Editing a minibinder against a STAS domain-containing protein

Target, a STAS domain-containing protein: MTVKFEKEPHARHTMIRVSGRLRSKHLDELKVQLAEAQPRIVLDLNGVTLVDIEIVRFLNDCEDAGVELLNCRPYIREWMIRENEREE

Starting binder: NNGPSAEFLISFISGALQPIFDALVQKPGVTDASIDEFFRLNSELVRLFSLDDKGEIEEEEAKRRLRSVYARLLALVFD

The two are predicted to dock like this:
């Protein structure tokens, strides 16, 4: 299974659509996508069906840095919340 | 040909995670421990996927463990 990143420029933000099984092995590419995007970045996670704990931690870091997460599946969002509370 | 491949099981179980989670959180007996177990089983699924992808686990052993992960996920909802 391949992870896919699709950038879409919008008037007020850059949307990065992610799909597939997003795992820690994809972190370097994800970081490149984020670094190349204009400020006001939105990550659309609608197509993400499987994540590992390193991705969960990275998504929390992204939100702390001002990246907006869209369409995150509820079980992944709950994992992010619980992992964030554990880190505090 | 002894049933679904390991790759099919990984795909099937990955696609089932959200519906299973939905059922789990709506269950009248849900606890923080059962939700923590869901995430532990998610991590085990990812670990098995990594081993299978690298060829570091035999196909029949991968299938056995994947079936166990699925059975445990269902047990969180139905037990």
């Amino acid at each position: 299974m391949t992870v896919k990143f699709e950038k879409e420029p919008h008037a007020r933000h850059t949307m990065i659509r992610v799909s597939g099984r997003l795992r820690s092995k994809h972190l370097d590419e994800l970081k490149v996508q984020l670094a190349e995007a204009q400020p006001r970045i939105v990550l659309d996670l609608n197509g993400v069906t499987l994540v590992d704990i390193e991705i969960v931690r990275f998504l929390n870091d992204c939100e702390d840095a001002g990246v907006e997460l869209l369409n995150c599946r509820p079980y992944i969002r709950e994992w992010m919340i619980r992992e964030n509370e554990r880190e505090e | 040909n002894n049933g679904p491949s390991a790759e099919f099981l990984i795909s099937f179980i990955s696609g089932a995670l959200q519906p299973i989670f939905d059922a789990l959180v709506q269950k009248p007996g849900v606890t923080d421990a059962s939700i923590d177990e869901f995430f532990r089983l998610n991590s085990e699924l990812v670990r098995l996927f990594s081993l299978d992808d690298k060829g570091e686990i035999e196909e029949e052993e991968a299938k056995r463990r994947l079936r166990s992960v699925y059975a445990r996920l269902l047990a969180l909802v139905f037990d």

All structures and binding effects described here were predicted by computation, and none was measured.

Round 1. F39Y left predicted affinity about the same. In the starting design, Phe39 on the binder's second helix packed against the target's Tyr75, Glu78, Trp79 and Arg82. Tyrosine kept the packing on Trp79 and exchanged the rest for hydrogen bonds to the backbone of Tyr75 and Trp79, apparently an even trade. The starting design remained the parent, the best design so far and the basis for the next edit.

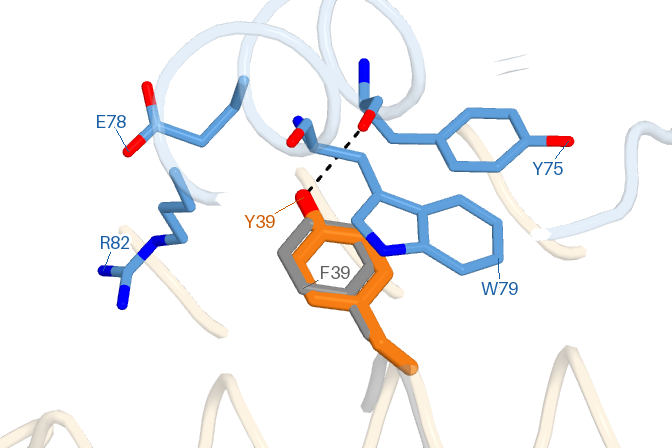
F39Y, with the old side chain in gray, the new one in orange, and target residues Tyr75, Glu78, Trp79 and Arg82 in blue. Dashes in these pictures mark polar contacts in a single prediction; some don't hold up in repeat predictions, and the text doesn't count them.

Round 2. S11Q, on the binder's first helix, made no appreciable difference to the modelled interaction. Ser11 only grazed the target's Arg21, and the longer glutamine did no more. Extra reach probably counts for little unless it produces a new contact, and the edit was not kept.

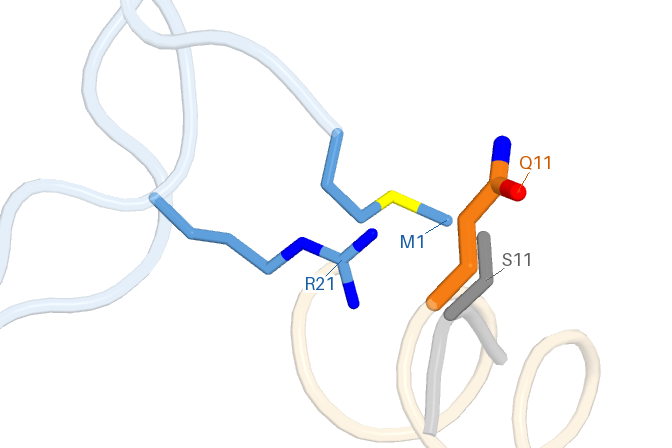
S11Q beside target residues Met1 and Arg21.

Round 3. F39V brought a large predicted loss. The small, branched valine reached only Trp79 among the target residues that phenylalanine had covered, and the binder's Asn42 lost its hydrogen bond to the backbone of target Val51. New contacts from binder residues Phe21, Asp32 and Ile35 did not compensate. The ring may help seat the second helix as well as fill space, and the parent kept it.

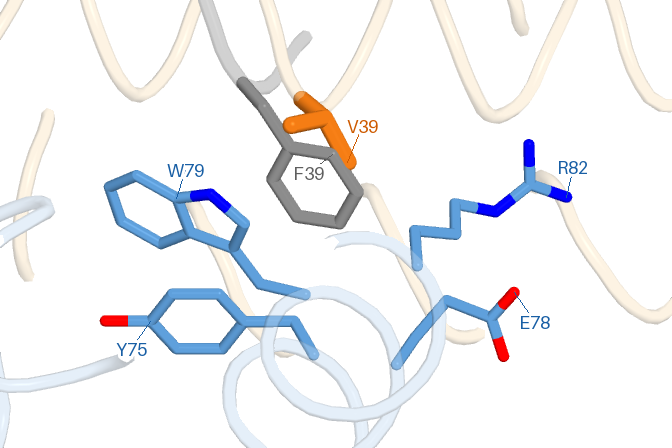
F39V with target residues Tyr75, Glu78, Trp79 and Arg82.

Round 4. F21L/F39M/N42E was computed to be highly unfavorable. In the parent, Phe21 lay against the target's Tyr75 and Glu78, Phe39 covered the patch around Trp79, and Asn42 bonded to the target backbone at Val51. The variant could not be placed reliably on the target, so its contacts are unknown. Removing aromatic rings and adding a charge near the target backbone could both be costly, but their effects cannot be separated here. All three edits were dropped.

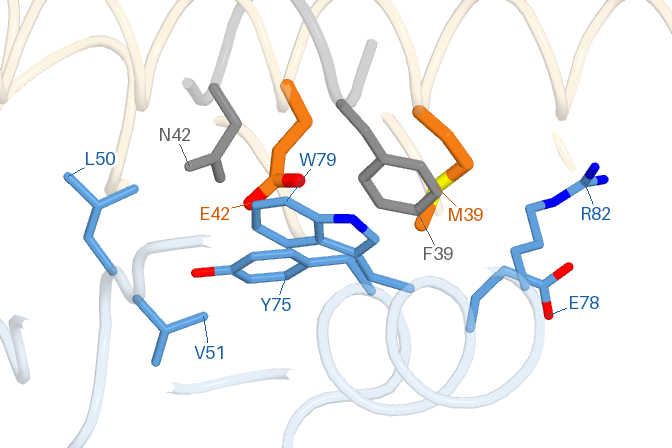
F39M/N42E with target residues Leu50, Val51, Tyr75, Glu78, Trp79 and Arg82.

Round 5. With F39W, the modelled interaction got weaker. Tryptophan still touched the target's Glu78, Trp79 and Arg82 but no longer Tyr75. Target Arg82 also lost its salt bridge with binder Asp32 and its packing with binder Ile35. The larger ring system seems to have disturbed its neighbors, which, together with the valine result, suggests a site with a preferred size. Phe39 stayed.

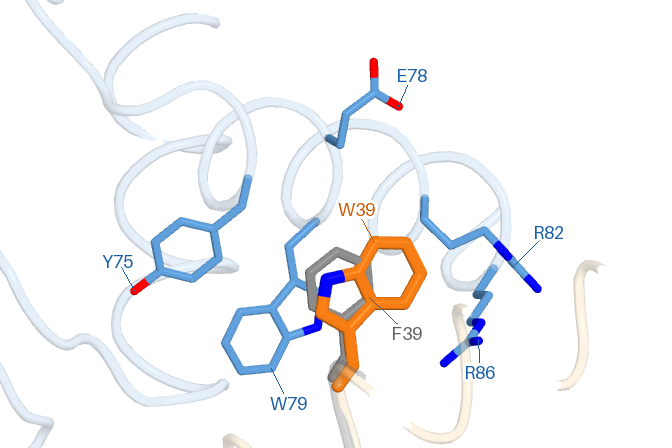
F39W among target residues Tyr75, Glu78, Trp79, Arg82 and Arg86.

Round 6. N42R was expected to reduce affinity sharply. The parent's Asn42 rested on target Trp79 while hydrogen bonding to the backbone of Val51, a role suited to a short, neutral amide. No dependable bound arrangement emerged for the arginine variant. A long, charged side chain plausibly does not fit this spot, although there were no new contacts to confirm that. The edit was discarded.

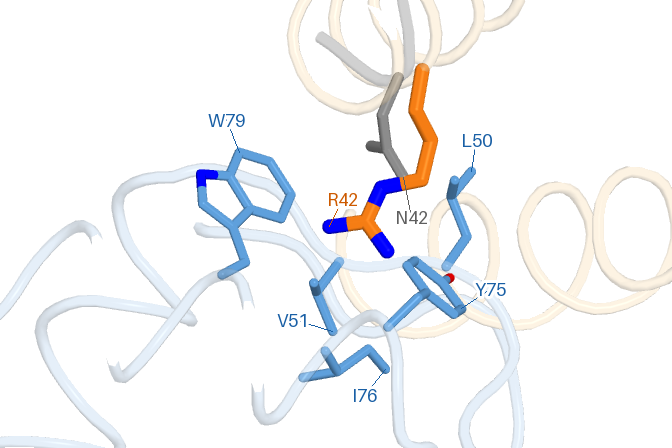
N42R laid onto the earlier design's pose, with target residues Leu50, Val51, Tyr75, Ile76 and Trp79.

Round 7. F49D produced a predicted gain. Phe49, further along the binder's second helix, had leaned on the target's Arg21 and Arg23. Aspartate preserved that packing and formed salt bridges with both, while the binder's Ser14 came into contact with target Thr49. An aromatic ring can lie against arginine, but a carboxylate also complements its positive charge, which probably explains the improvement. The F49D variant became the parent.

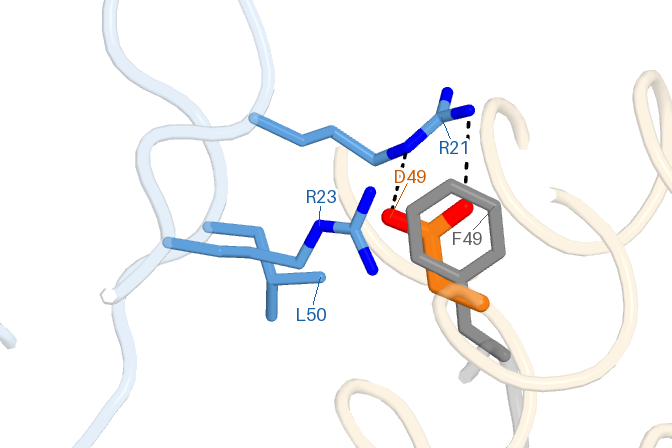
F49D with target residues Arg21, Arg23 and Leu50.

Round 8. F38V/N42L/D49L made the modelled interaction much weaker. The binder's Phe38 had packed against target Tyr75, whereas valine found no stable partner. Leu42 touched the target's Tyr75 and Trp79 but could not supply asparagine's hydrogen bond. Leu49 retained contact with target Arg23 without the salt bridges, and binder Ser14 left target Thr49. Hydrophobic surface seems a poor substitute for these polar links, although no single edit can be blamed. The parent was unchanged.

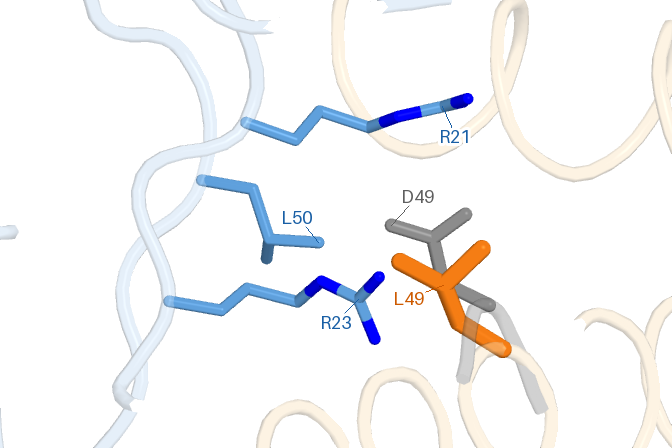
D49L beside target residues Arg21, Arg23 and Leu50.

Round 9. V46A was computed to be roughly neutral. Val46, on the binder's second helix, sat against the target's Arg23, Leu50 and Asp52. Alanine held on to Leu50 and Asp52, and the binder's Asp49 picked up a contact with Leu50. The full bulk of valine therefore appears dispensable, but with no advantage from trimming it, Val46 was retained.

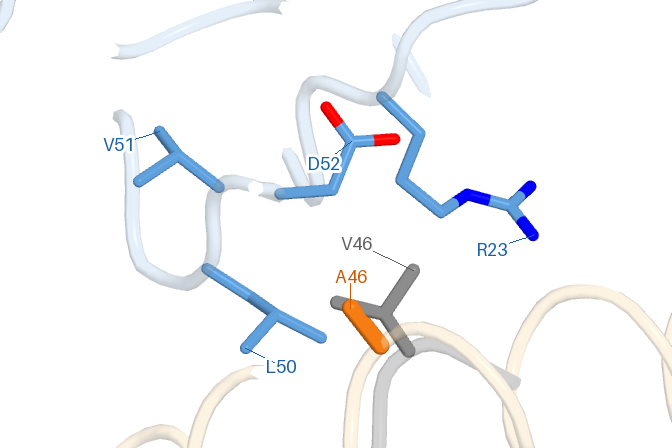
V46A with target residues Arg23, Leu50, Val51 and Asp52.

Round 10. N42I/V46H/D49Q led to a large predicted loss. Ile42 lay against the target's Tyr75 and Trp79 without bonding to the Val51 backbone, and His46 made a hydrogen bond to that backbone instead. Gln49 touched target Arg23 but formed no salt bridges. The binder's Asp53 also lost its bridge to target Lys25, and its Ser14 shifted from target Thr49 to Leu50. The relocated hydrogen bond apparently could not offset the combined changes, and none of the edits was kept.

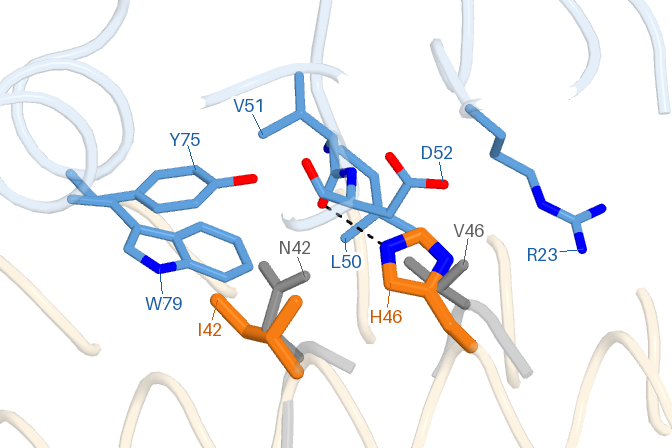
N42I/V46H with target residues Arg23, Leu50, Val51, Asp52, Tyr75 and Trp79.

Round 11. E7D/F39D/V46M was expected to reduce affinity greatly. Asp7 preserved the first helix's salt bridge to target Arg21, and Met46 added target Val51 to valine's contacts. Asp39 touched target Trp79, as Phe39 did in this parent, and paired with Arg82. However, binder Asp32 lost its own bridge to Arg82, and binder Asn42 lost its hydrogen bond to the target backbone. That bond had also vanished with F39V, hinting that the missing ring mattered, though these edits were not isolated. The parent stood.

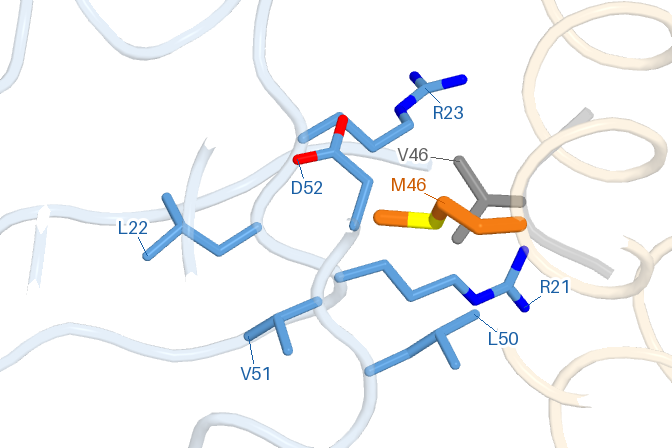
V46M among target residues Arg21, Leu22, Arg23, Leu50, Val51 and Asp52.

Round 12. D32Y gave neither a clear predicted gain nor a loss. Asp32, near the start of the binder's second helix, had formed a salt bridge with target Arg82, which tyrosine merely brushed. The bridge seems expendable, perhaps because the binder's Asp36 also paired with that arginine. The edit was not carried forward.

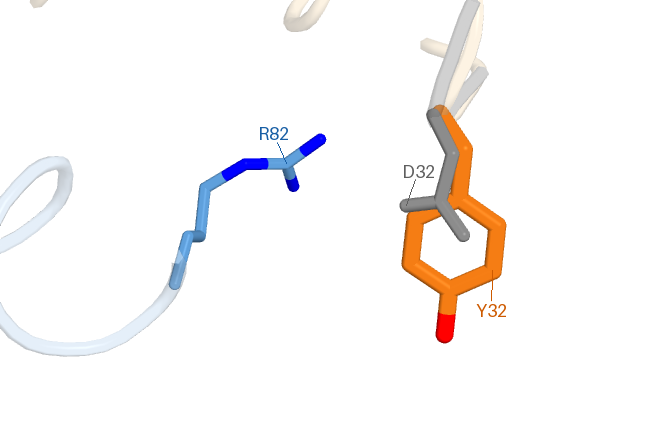
D32Y beside target residue Arg82.

Round 13. After I35Q, the modelled interaction was about as strong as before. The binder's Ile35 had rested against target Arg82, while glutamine made only glancing contact with Glu78 and Arg82. Since a polar replacement was tolerated, this hydrophobic contact probably contributes little. The parent kept isoleucine.

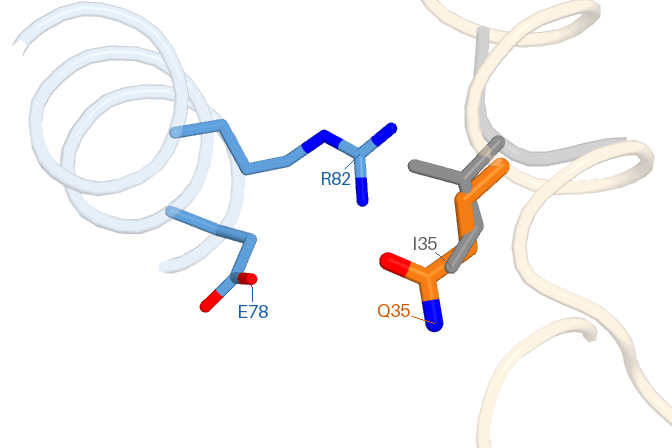
I35Q with target residues Glu78 and Arg82.

Round 14. S14E had little effect on expected affinity. Serine had touched only Thr49 on the target, whereas glutamate hydrogen bonded to Thr49, reached Leu50 and formed a salt bridge with Arg21. Binder Ser11 gained a hydrogen bond to Arg21 too. In exchange, binder Ile10 lost its packing on Arg21, Asp49 its packing on target Arg23, and Asp53 its bridge to target Lys25. The changes may have cancelled out, a reason to look beyond the edited residue when judging a variant. Ser14 stayed.

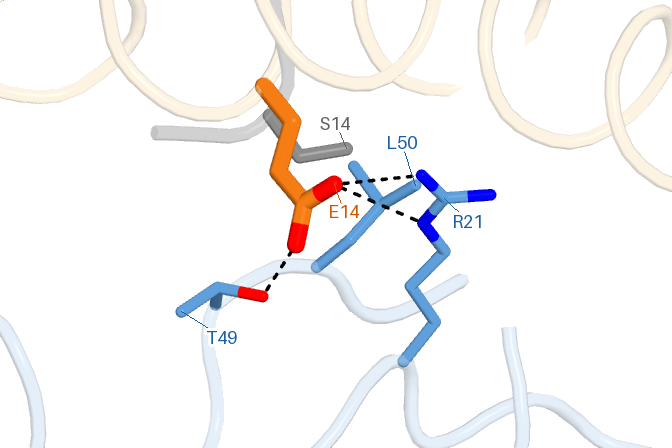
S14E with target residues Arg21, Thr49 and Leu50.

Round 15. G15Y/F39Y/D53E was expected to enhance affinity. Gly15 on the first helix had made no lasting contact, and tyrosine there reached the target's Thr49. Tyr39 kept the ring against target Trp79 and added hydrogen bonds to the backbone of Tyr75 and Trp79. Glu53 bridged the target's Arg23 and Lys25, as Asp53 did in this parent. Both the added packing and the hydrogen bonds could have helped, but F39Y alone had been neutral in the starting design and the other edits were not tried singly. All three entered the new parent.

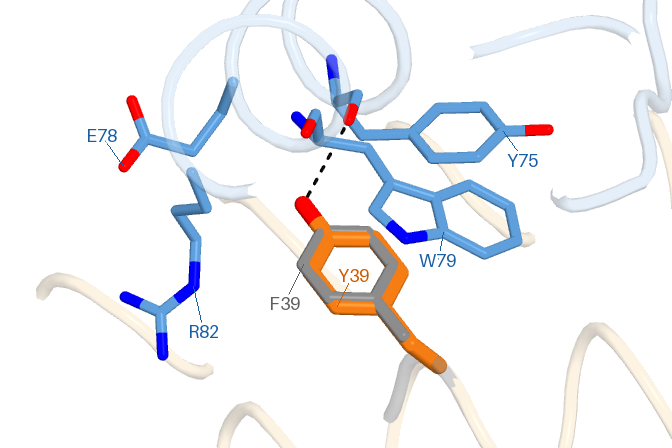
F39Y with target residues Tyr75, Glu78, Trp79 and Arg82.

Round 16. Q18I/F21M/V46I was computed to be strongly unfavorable. The parent's Gln18 packed against the target's Pro74 and Tyr75 and hydrogen bonded to the Tyr75 backbone, with Phe21 alongside and Val46 over by target Leu50. The variant's position on the target was too uncertain for contacts to be assigned. Losing the amide and the ring may have loosened the first helix's hold around Tyr75, though the bulkier Ile46 could also have contributed. The edits were set aside.

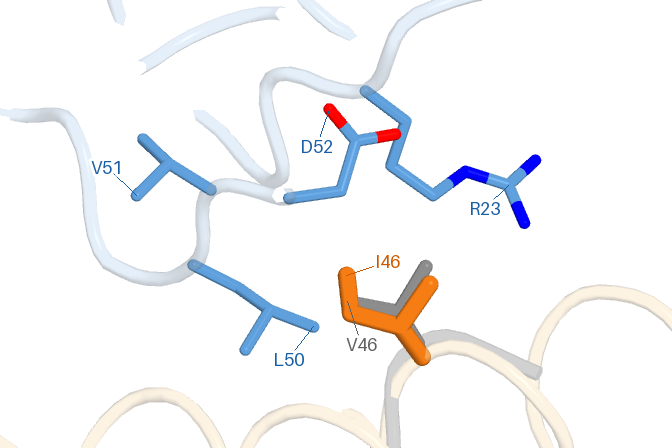
V46I with target residues Arg23, Leu50, Val51 and Asp52.

Round 17. E7F/D49E/E53D resulted in a predicted loss. The binder's Glu7 had touched target Met1 and paired with Arg21, while phenylalanine only skimmed Thr2 and Arg21. Glu49 kept the bridges to the target's Arg21 and Arg23 but stopped packing on Arg23, and the shorter Asp53 paired with Lys25 alone. Binder Ser14 also parted from target Thr49. Sparser pairing across this basic patch is a plausible cause, though it cannot be pinned on one edit. The parent was retained.

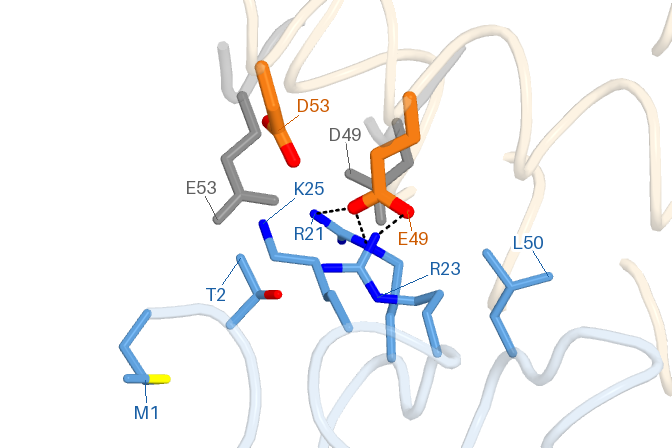
D49E/E53D with target residues Met1, Thr2, Arg21, Arg23, Lys25 and Leu50.

Round 18. D49P weakened the modelled interaction by a wide margin. Aspartate's salt bridges to the target's Arg21 and Arg23 disappeared, proline scarcely reached Arg23, and binder Ser14 lost contact with target Thr49. Proline also lacks the backbone amide hydrogen used in helical bonding, so it may have strained the second helix in addition to removing the charge. Asp49 remained.

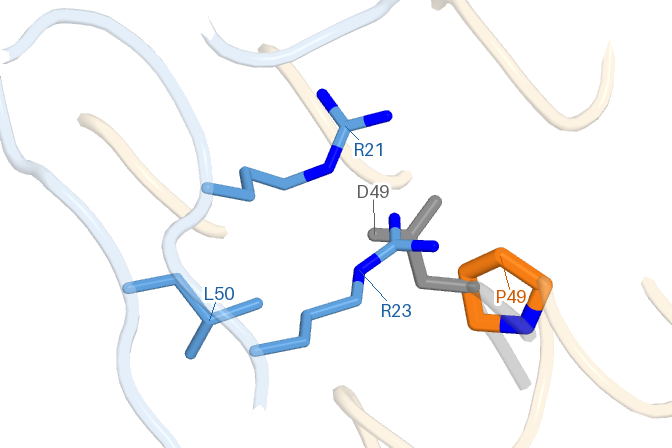
D49P beside target residues Arg21, Arg23 and Leu50.

Round 19. E7V left computed affinity essentially unchanged. Valine gave up glutamate's salt bridge to target Arg21 and kept only faint contact with Met1. This first-helix bridge seems to matter little, possibly because the binder's Asp49 already engaged the same arginine. The edit was not adopted.

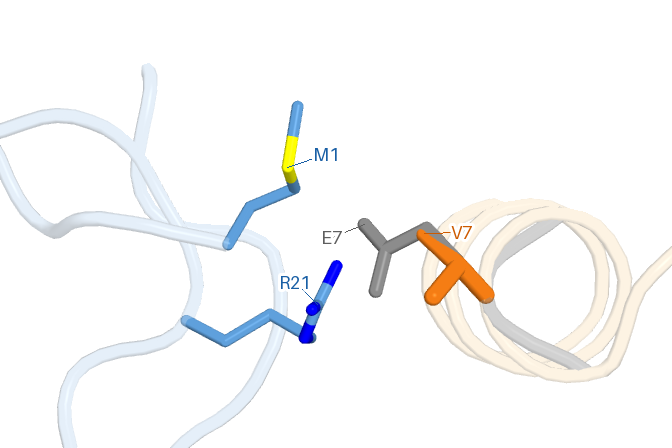
E7V with target residues Met1 and Arg21.

The best design was the parent established in round 15. It carried G15Y/F39Y/F49D/D53E and showed a large predicted gain over the starting binder.

Final binder: NNGPSAEFLISFISYALQPIFDALVQKPGVTDASIDEFYRLNSELVRLDSLDEKGEIEEEEAKRRLRSVYARLLALVFD

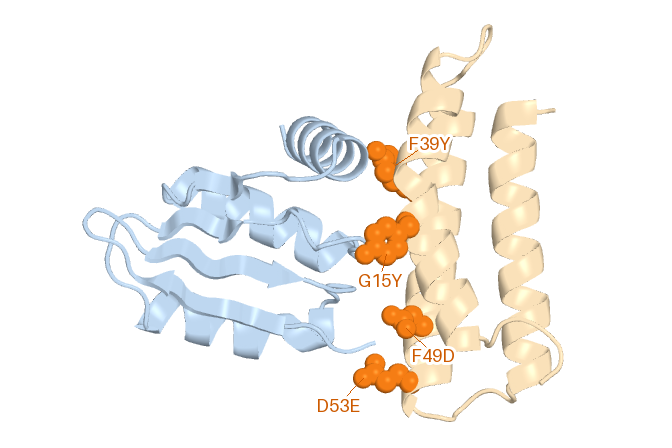
The final complex, with the target in pale blue, the binder in pale orange, and the side chains that differ from the start as orange spheres.

Against this target, the predictions favor acidic side chains facing the basic patch of Arg21, Arg23 and Lys25. Binder position 49 gave the clearest evidence: aspartate improved on phenylalanine as a single edit, and every variant that removed its charge showed a large predicted loss, although those variants also brought a proline or other edits. Glutamate at 53 suited the same patch, but it arrived as part of a group, as did tyrosine at 15 against target Thr49. A further acid at binder position 14 added no net predicted benefit.

Around the target's Tyr75 and Trp79, the predictions favor phenylalanine or tyrosine at binder position 39, together with asparagine at 42 to reach the backbone of target Val51. The binder's Gln18, Phe21 and Phe38 also look worth preserving, though they were changed only in combination with other edits. Binder positions 7, 11, 32, 35 and 46 each tolerated a single substitution and appear to offer more freedom. The changes the predictions argue against are a small side chain or tryptophan at 39, replacement of Asn42, particularly by arginine, and proline or loss of the negative charge at 49.